Target, a lysozyme inhibitor LprI family protein from unclassified Microcoleus: MAQQLNCDRPQGDVEVRACIRLRYELADKRLNDVYKQLIAKLSKEEKALLSESQLGWIKVRDNTCEFEVYRNRGGTGYQGFLNECLERMTKQRTAELEKYFKER
Starting binder, a designed miniprotein: QRVAGLSRSQLAFLIRNAEIYAELDDDEAAARVYADVFEAVQEAAEEGGEPSSILDDAADLLEGYPEPLQRRVMELVREALRRSQ

All structures and binding outcomes below were computed by models; none was measured in an experiment.

### Variant 1: Asp36

The swap was arginine in place of Asp36, on the binder's second helix. The aspartate had no steady contact with the target.

This swap was predicted to boost binding, by a plain margin, and arginine was carried into the baseline. Arg36 formed a salt bridge with the target's Glu52, and the binder's Phe13 now also packed against Ser51. The likely reason is charge: a positive side chain suits an acidic neighbor better than a negative one does.

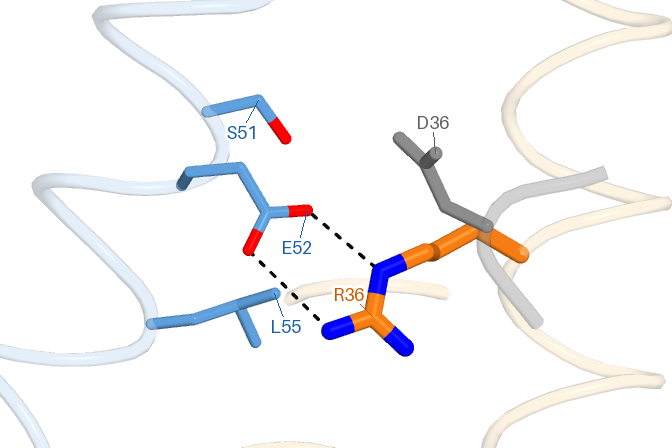
Arginine (orange) in place of Asp36 (gray), with the target's Ser51, Glu52 and Leu55 in blue. Each close-up shows one of several predicted models, with close polar atoms joined by dashes; the text counts only contacts that most of the models share.

### Variant 2: Tyr21

This variant put tryptophan in place of Tyr21, on the first helix. The tyrosine lay against the target's Ile39 and the carbon chain of Lys47.

The calculation strongly disfavored it, and Tyr21 stayed. The model could not place the complex reliably, so no new contacts can be read. Tryptophan's extra bulk may have been too much for this spot.

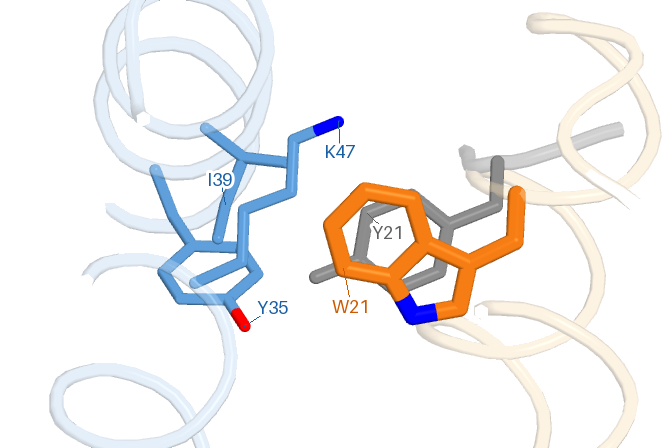
Tryptophan in place of Tyr21, with the target's Tyr35, Ile39 and Lys47.

### Variant 3: Gln10 and Phe13

Two swaps were made together on the first helix: arginine in place of Gln10 and isoleucine in place of Phe13. Gln10 hydrogen-bonded to the backbone of the target's Leu55 and packed on Leu55 and Ile58. Phe13 filled a patch formed by Tyr35, Ser51, Gln54, Leu55 and Ile58.

Binding was predicted to diminish greatly, and the baseline was unchanged. The modelled pose was unreliable. Arginine brings positive charge near Lys59, and isoleucine lacks an aromatic ring; either could have hurt, but the pair cannot be separated.

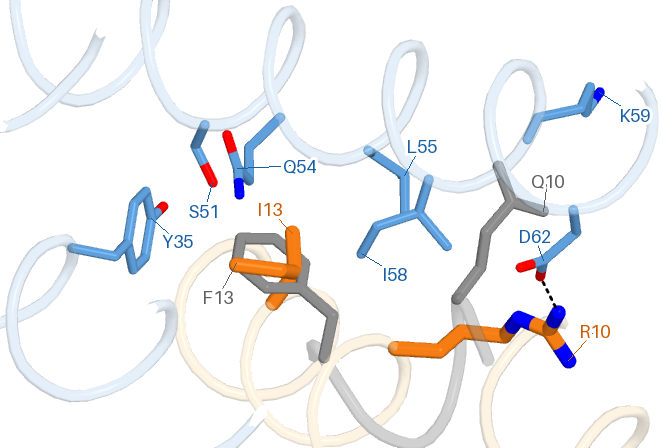
Arginine in place of Gln10 and isoleucine in place of Phe13, near the target's Tyr35, Leu55, Ile58 and Lys59.

### Variant 4: Gln10 and Ile20

Here glutamate took the place of Gln10, and tyrosine that of Ile20. Gln10 had the Leu55 contacts just described; Ile20 packed on the target's Tyr35 and Lys36.

The calculation saw almost no difference, so neither swap was kept. Glu10 still touched Leu55 but lost the backbone hydrogen bond. Tyr20 kept its predecessor's contacts and added Ile39, where a larger aromatic side chain can cover more surface. These gains and losses may have offset each other.

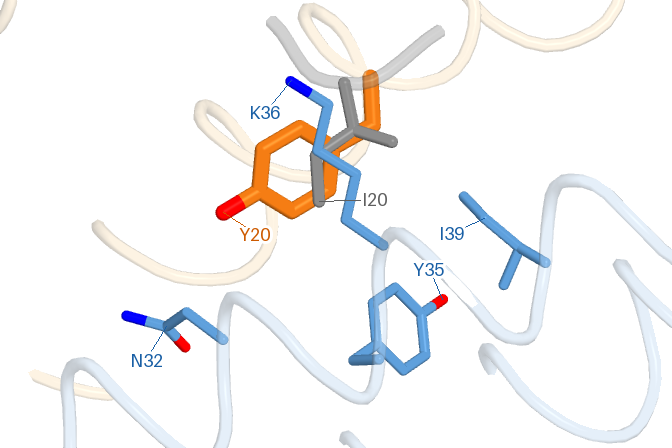
Tyrosine in place of Ile20, with the target's Asn32, Tyr35, Lys36 and Ile39.

### Variant 5: Glu28, to histidine

Histidine was placed at Glu28, near the start of the second helix. The glutamate made a salt bridge with the target's Lys44.

The swap was disfavored by the calculation, and Glu28 was retained. His28 had no steady contact with the target. Losing a negative charge opposite a lysine probably accounts for the decline.

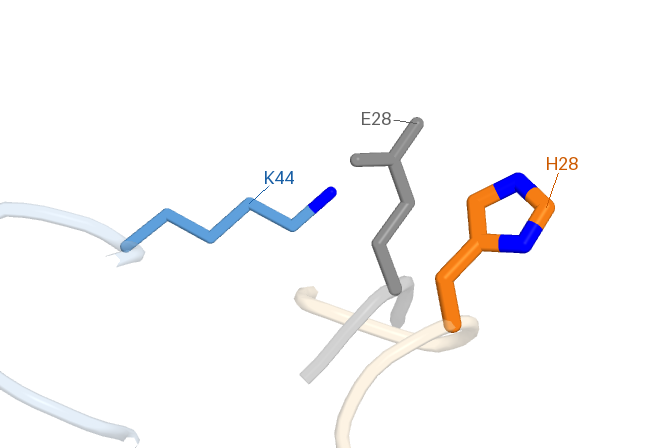
Histidine in place of Glu28, beside the target's Lys44.

### Variant 6: Glu28, to tyrosine

The same position was then given tyrosine in place of Glu28, again replacing the partner of Lys44.

The predicted loss of binding was large, and the baseline stood. With no dependable pose, the new side chain's surroundings are unknown. Tyrosine, like histidine, cannot supply glutamate's negative charge, which may be part of the problem.

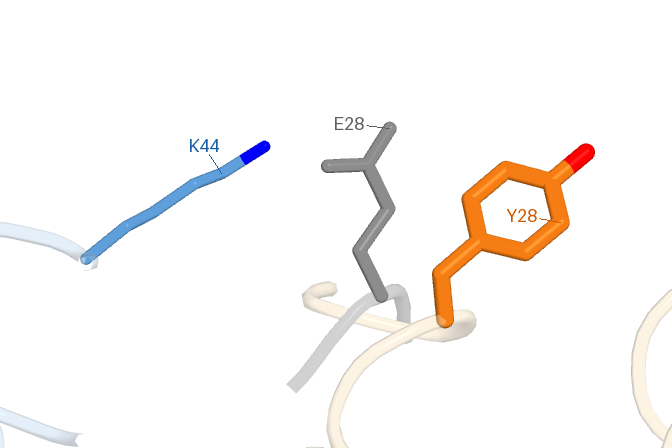
Tyrosine in place of Glu28, beside the target's Lys44.

### Variant 7: Ala29 and Arg32

This variant combined asparagine in place of Ala29 with tryptophan in place of Arg32, both on the second helix. Neither old residue had a steady contact with the target in the current baseline.

Together they were predicted to boost binding by a large margin, and both entered the baseline. Asn29 hydrogen-bonded to the backbone of Lys44, while Trp32 packed on Ser51 and Glu52 and hydrogen-bonded to Glu52. Tyr21 gained hydrogen bonds to Ser51 and the backbone of Lys47, though Glu28 lost its salt bridge. Two idle positions had become contact points, a likely source of the gain, but the share owed to each is unknown.

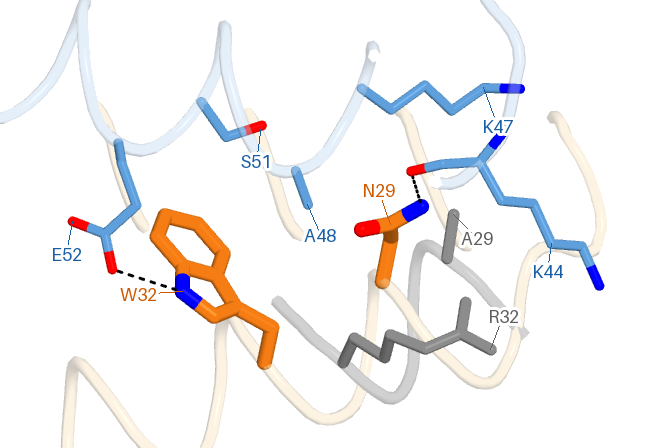
Asparagine in place of Ala29 and tryptophan in place of Arg32, near the target's Lys44, Ala48, Ser51 and Glu52.

### Variant 8: Arg16, Glu23 and Leu24

Three first-helix swaps came together: asparagine in place of Arg16, arginine in place of Glu23 and isoleucine in place of Leu24. Arg16 hydrogen-bonded to and packed on the target's Asn32, Glu23 formed a salt bridge with Lys36, and Leu24 rested on Ala40.

The calculation disfavored the set heavily, and all three original residues stayed. No trustworthy pose emerged. Arginine at position 23 would set positive charge against Lys36, a plausible cause, though the other two swaps may have contributed.

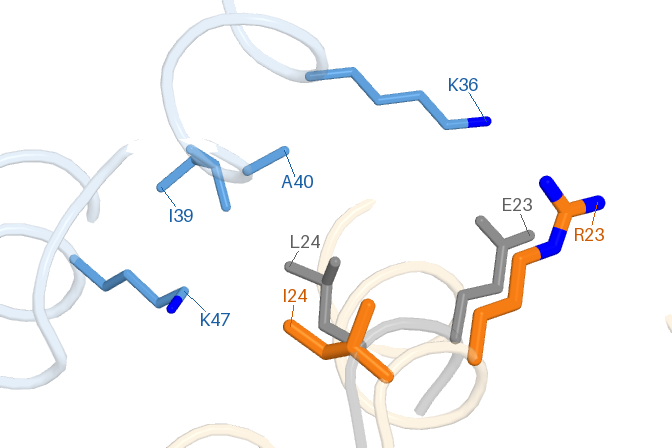
Arginine in place of Glu23 and isoleucine in place of Leu24, with the target's Lys36, Ile39, Ala40 and Lys47.

### Variant 9: Glu28, to aspartate

Aspartate replaced Glu28, keeping the charge but shortening the side chain. In the current baseline, Glu28 made only slight contact with Lys44.

Binding was nevertheless predicted to fall sharply, and glutamate remained. Asp28 did form a salt bridge with Lys44. Elsewhere, the hydrogen bonds from the binder's Ser9 to Asp62 and from Arg16 to Asn32 disappeared. The local contacts do not explain the size of the drop.

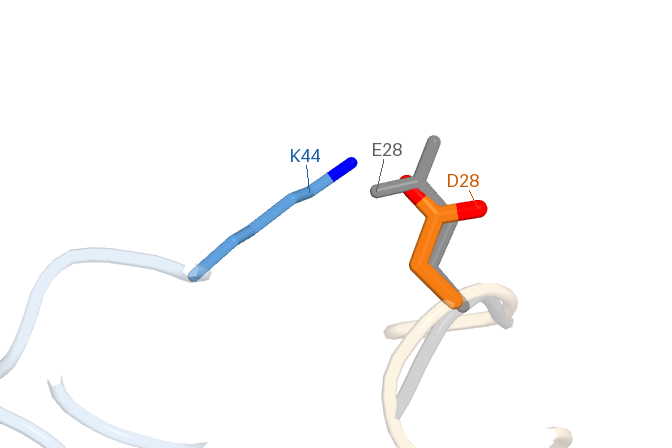
Aspartate in place of Glu28, beside the target's Lys44.

### Variant 10: Gln10, to glutamate

Glutamate was now tried alone in place of Gln10, which still packed on Leu55 and Ile58 and hydrogen-bonded to the backbone of Leu55.

It was predicted to weaken binding greatly, and Gln10 stayed. Glu10 gained a salt bridge with Lys59 but gave up the backbone hydrogen bond and the Ile58 contact. The new charge pair apparently did not repay those losses.

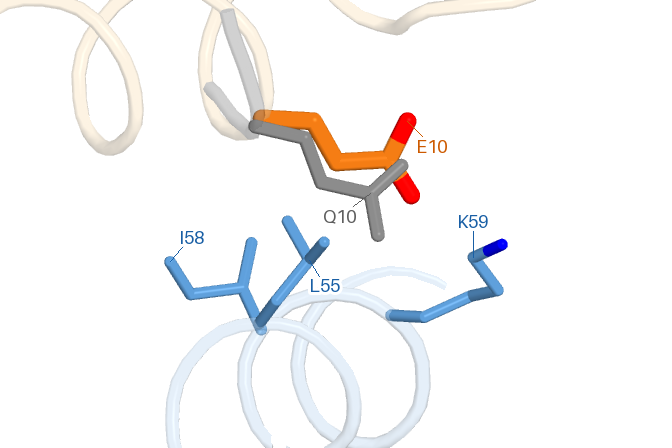
Glutamate in place of Gln10, with the target's Leu55, Ile58 and Lys59.

### Variant 11: Gln10 and Tyr21

Glutamate in place of Gln10 was paired with phenylalanine in place of Tyr21. Gln10's contacts were as before; Tyr21 packed on Ile39 and Lys47 and hydrogen-bonded to Ser51 and the backbone of Lys47.

The calculation again came out strongly against the variant, so the baseline did not move. Glu10 repeated its exchange of the Leu55 backbone bond for a Lys59 salt bridge. Phe21 kept the packing but, without a hydroxyl, lost both hydrogen bonds. The pair does not show which swap cost more.

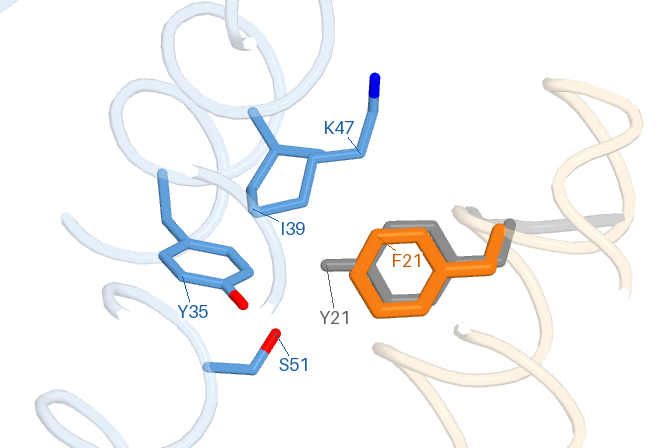
Phenylalanine in place of Tyr21, with the target's Tyr35, Ile39, Lys47 and Ser51.

### Variant 12: Phe13, Tyr21 and Glu28

This variant joined tyrosine in place of Phe13, phenylalanine in place of Tyr21 and aspartate in place of Glu28. Phe13 sat in its patch around Tyr35 and Leu55, Tyr21 had its packing and two hydrogen bonds, and Glu28 just grazed Lys44.

Predicted binding was essentially level, and none of the three was adopted. Tyr13 kept the patch and added hydrogen bonds to Tyr35 and the backbone of Ser51. Phe21 lost its hydrogen bonds, while Asp28 paired with Lys44. Added polar contacts may have balanced lost ones.

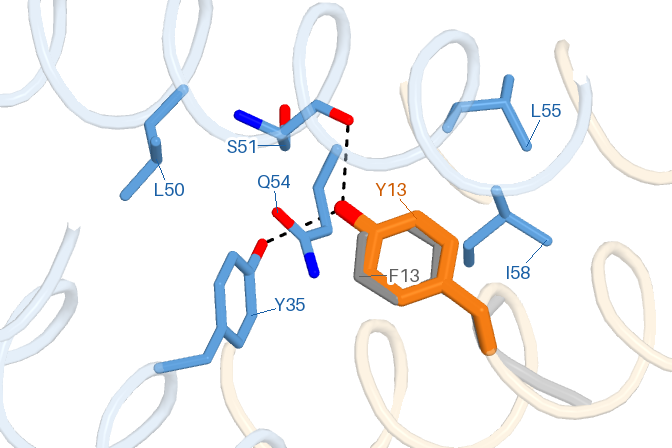
Tyrosine in place of Phe13, with the target's Tyr35, Ser51, Gln54, Leu55 and Ile58.

### Variant 13: Gln10 and Tyr65

Glutamate in place of Gln10 was combined with arginine in place of Tyr65, a loop residue without a steady target contact. Gln10 held its usual place at Leu55 and Ile58.

The calculation put this variant about even with the baseline, which was kept. Glu10 touched Leu55 and Lys59 without the backbone hydrogen bond, and Arg65 made no steady contact. Why the result was milder than for glutamate alone is not evident from the contacts.

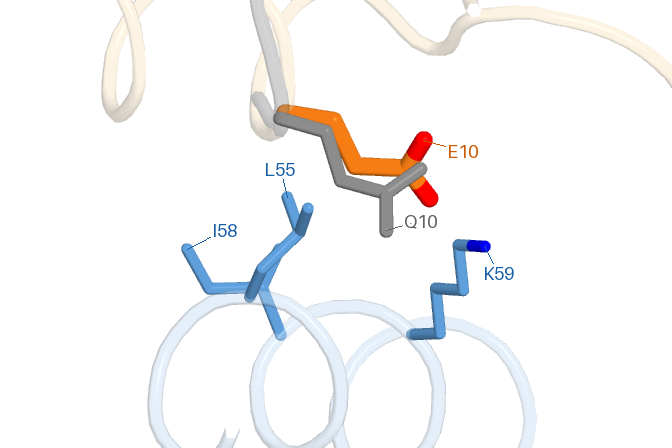
Glutamate in place of Gln10, with the target's Leu55, Ile58 and Lys59.

### Variant 14: Tyr21 and Glu47

The swaps were phenylalanine in place of Tyr21 and serine in place of Glu47. Tyr21 had its packing and hydrogen bonds; Glu47, on the second helix, touched nothing steadily on the target.

No meaningful change was predicted, and both original residues stayed. Phe21 still packed on Ile39 and Lys47, and Ser47 remained out of contact. Retained packing may have limited the cost of the lost hydrogen bonds.

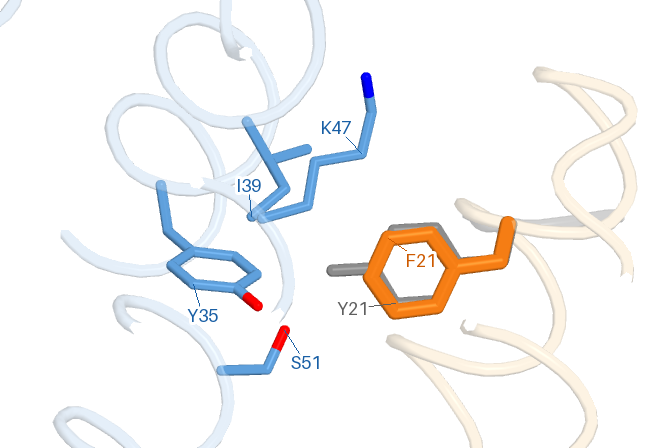
Phenylalanine in place of Tyr21, with the target's Tyr35, Ile39, Lys47 and Ser51.

### Variant 15: Asn17, Tyr21 and Trp32

Three swaps were combined: aspartate in place of Asn17, phenylalanine in place of Tyr21 and arginine in place of Trp32. Asn17 hydrogen-bonded to Tyr35 and Ser51, Tyr21 had the contacts already described, and Trp32 met Ser51 and Glu52.

The set was favored by the calculation, and all three joined the baseline, returning position 32 to its starting residue. Asp17 kept both hydrogen bonds, and Phe21 packed on Ile39, Lys47 and Ser51. Arg32 packed on Ala48, hydrogen-bonded to Ser51 and formed a salt bridge with Glu52. That charge pairing may have helped, but the gain belongs to the set.

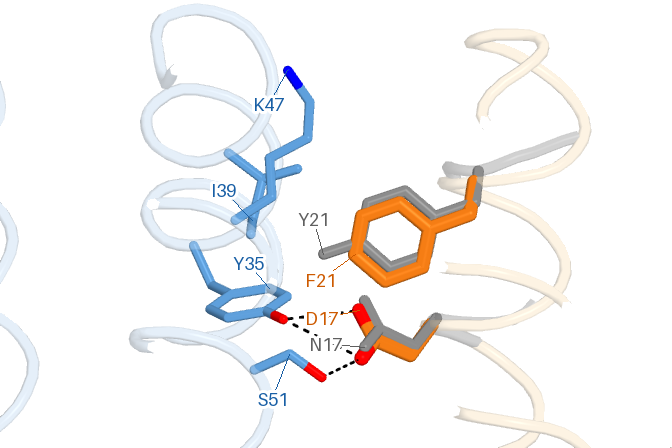
Aspartate in place of Asn17 and phenylalanine in place of Tyr21, with the target's Tyr35, Ile39, Lys47 and Ser51.

### Variant 16: Gln10 in the new baseline

Glutamate was tested alone again in place of Gln10, whose contacts with Leu55 and Ile58 had survived the update.

Binding was predicted to diminish, and Gln10 was kept. Glu10 once more gained Lys59 and lost the Leu55 backbone bond, consistent with an uncharged amide suiting this spot better.

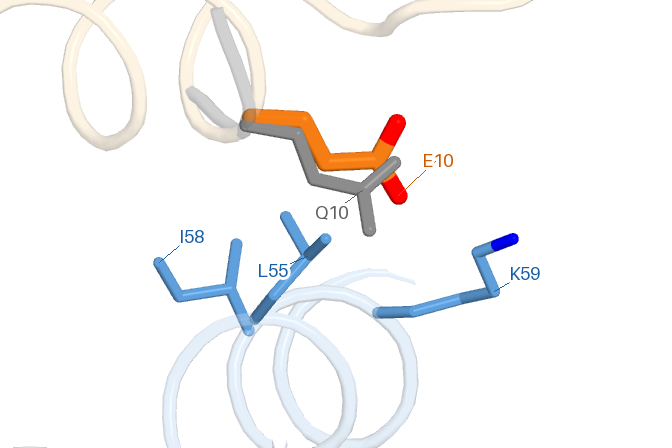
Glutamate in place of Gln10 in the updated binder, with the target's Leu55, Ile58 and Lys59.

### Variant 17: Gln10 and Leu24

Glutamate in place of Gln10 was joined by glutamine in place of Leu24. Leu24 brushed against Ile39, Ala40 and Lys47.

The calculation disfavored the pair, leaving the baseline as it was. Gln24 hydrogen-bonded to Lys47, and Ser9 did so to Arg61, yet Glu10 again lacked its backbone bond. That recurring loss may have outweighed the gains, though the part played by Gln24 is unresolved.

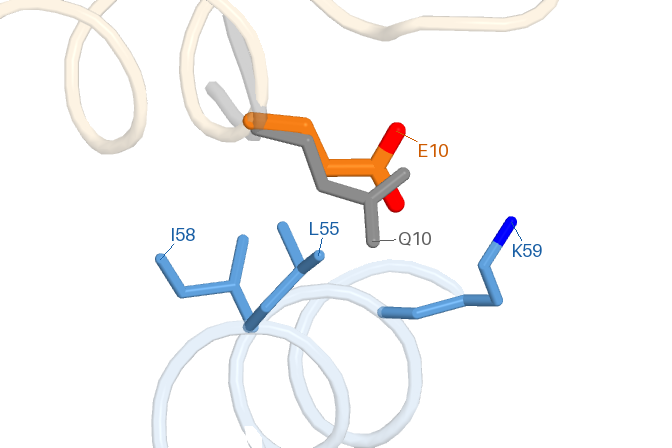
Glutamate in place of Gln10, with the target's Leu55, Ile58 and Lys59.

### Variant 18: Ala40

Leucine went in place of Ala40, a second-helix residue without a steady target contact.

The swap was predicted to improve binding plainly, and leucine was carried forward. Leu40 did not touch the target either, so interface contacts do not explain the result. Its larger hydrophobic side chain may help the binder's own packing.

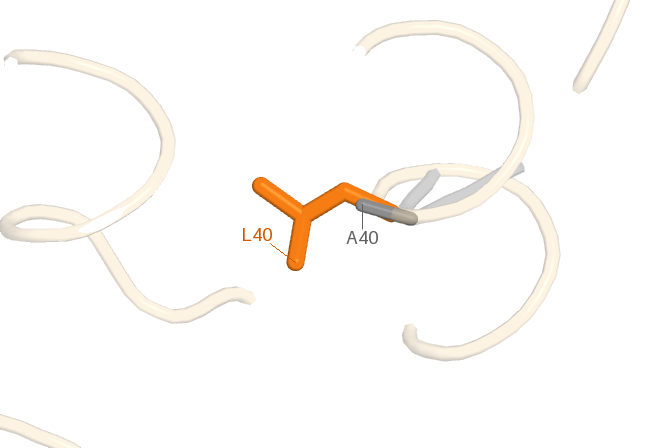
Leucine in place of Ala40, with no target residue close enough to be drawn.

### Variant 19: Asn29

Aspartate was placed at Asn29, which hydrogen-bonded to the backbone of Lys44 and packed on Ala48.

A large loss of binding was predicted, and Asn29 stayed. Asp29 had no steady target contact, and Arg32 no longer packed on Glu52. The neutral amide seems to matter here, since a negative charge did not hold the site even with Lys44 nearby.

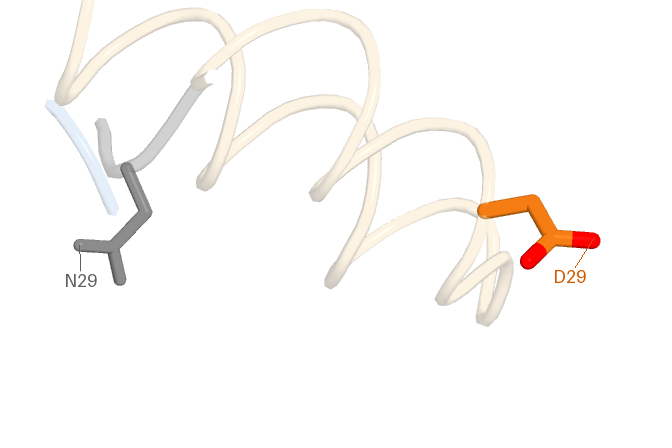
Aspartate in place of Asn29, with the old binder laid onto the new pose and no target residue close enough to be drawn.

### The best design and what the target wants

The overall best was the baseline with Leu40, predicted to bind far better than the starting design.

Final binder: QRVAGLSRSQLAFLIRDAEIFAELDDDENAARVYARVFELVQEAAEEGGEPSSILDDAADLLEGYPEPLQRRVMELVREALRRSQ

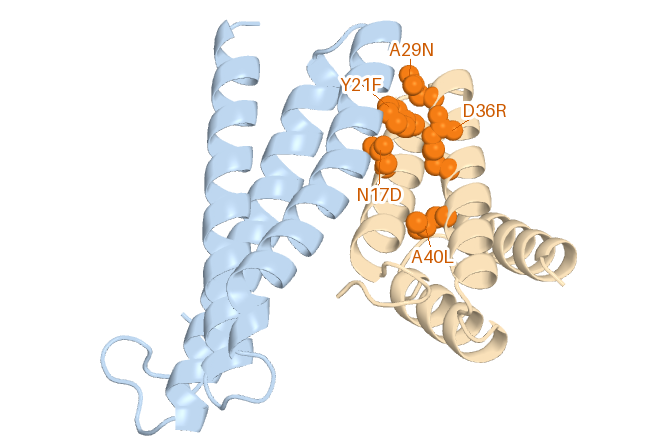
The whole final complex, with the target pale blue, the binder pale orange and the side chains that differ from the start shown as orange spheres.

The predictions favor a first helix that lays a greasy face on the target: Phe13, Leu14 and Ile20 around Tyr35, Leu55 and Lys36, with Phe21 and Leu24 against Ile39, Ala40 and Lys47. At position 21, phenylalanine was accepted only in company, so its own effect is uncertain; tryptophan is best avoided. Position 10 favors neutral glutamine, since glutamate alone was disfavored in two baselines.

Charge should oppose charge. Glu23 suits Lys36, and Glu28 suits Lys44; at position 28, histidine and tyrosine were disfavored, and aspartate did poorly alone but came out level alongside two other swaps. Arg36 suits Glu52. Arg32 can also meet Glu52, although tryptophan served there in an earlier winning pair. Asn29 should keep its neutral amide for the backbone of Lys44. Leu40 is a reminder that a position away from the interface can still matter to the prediction.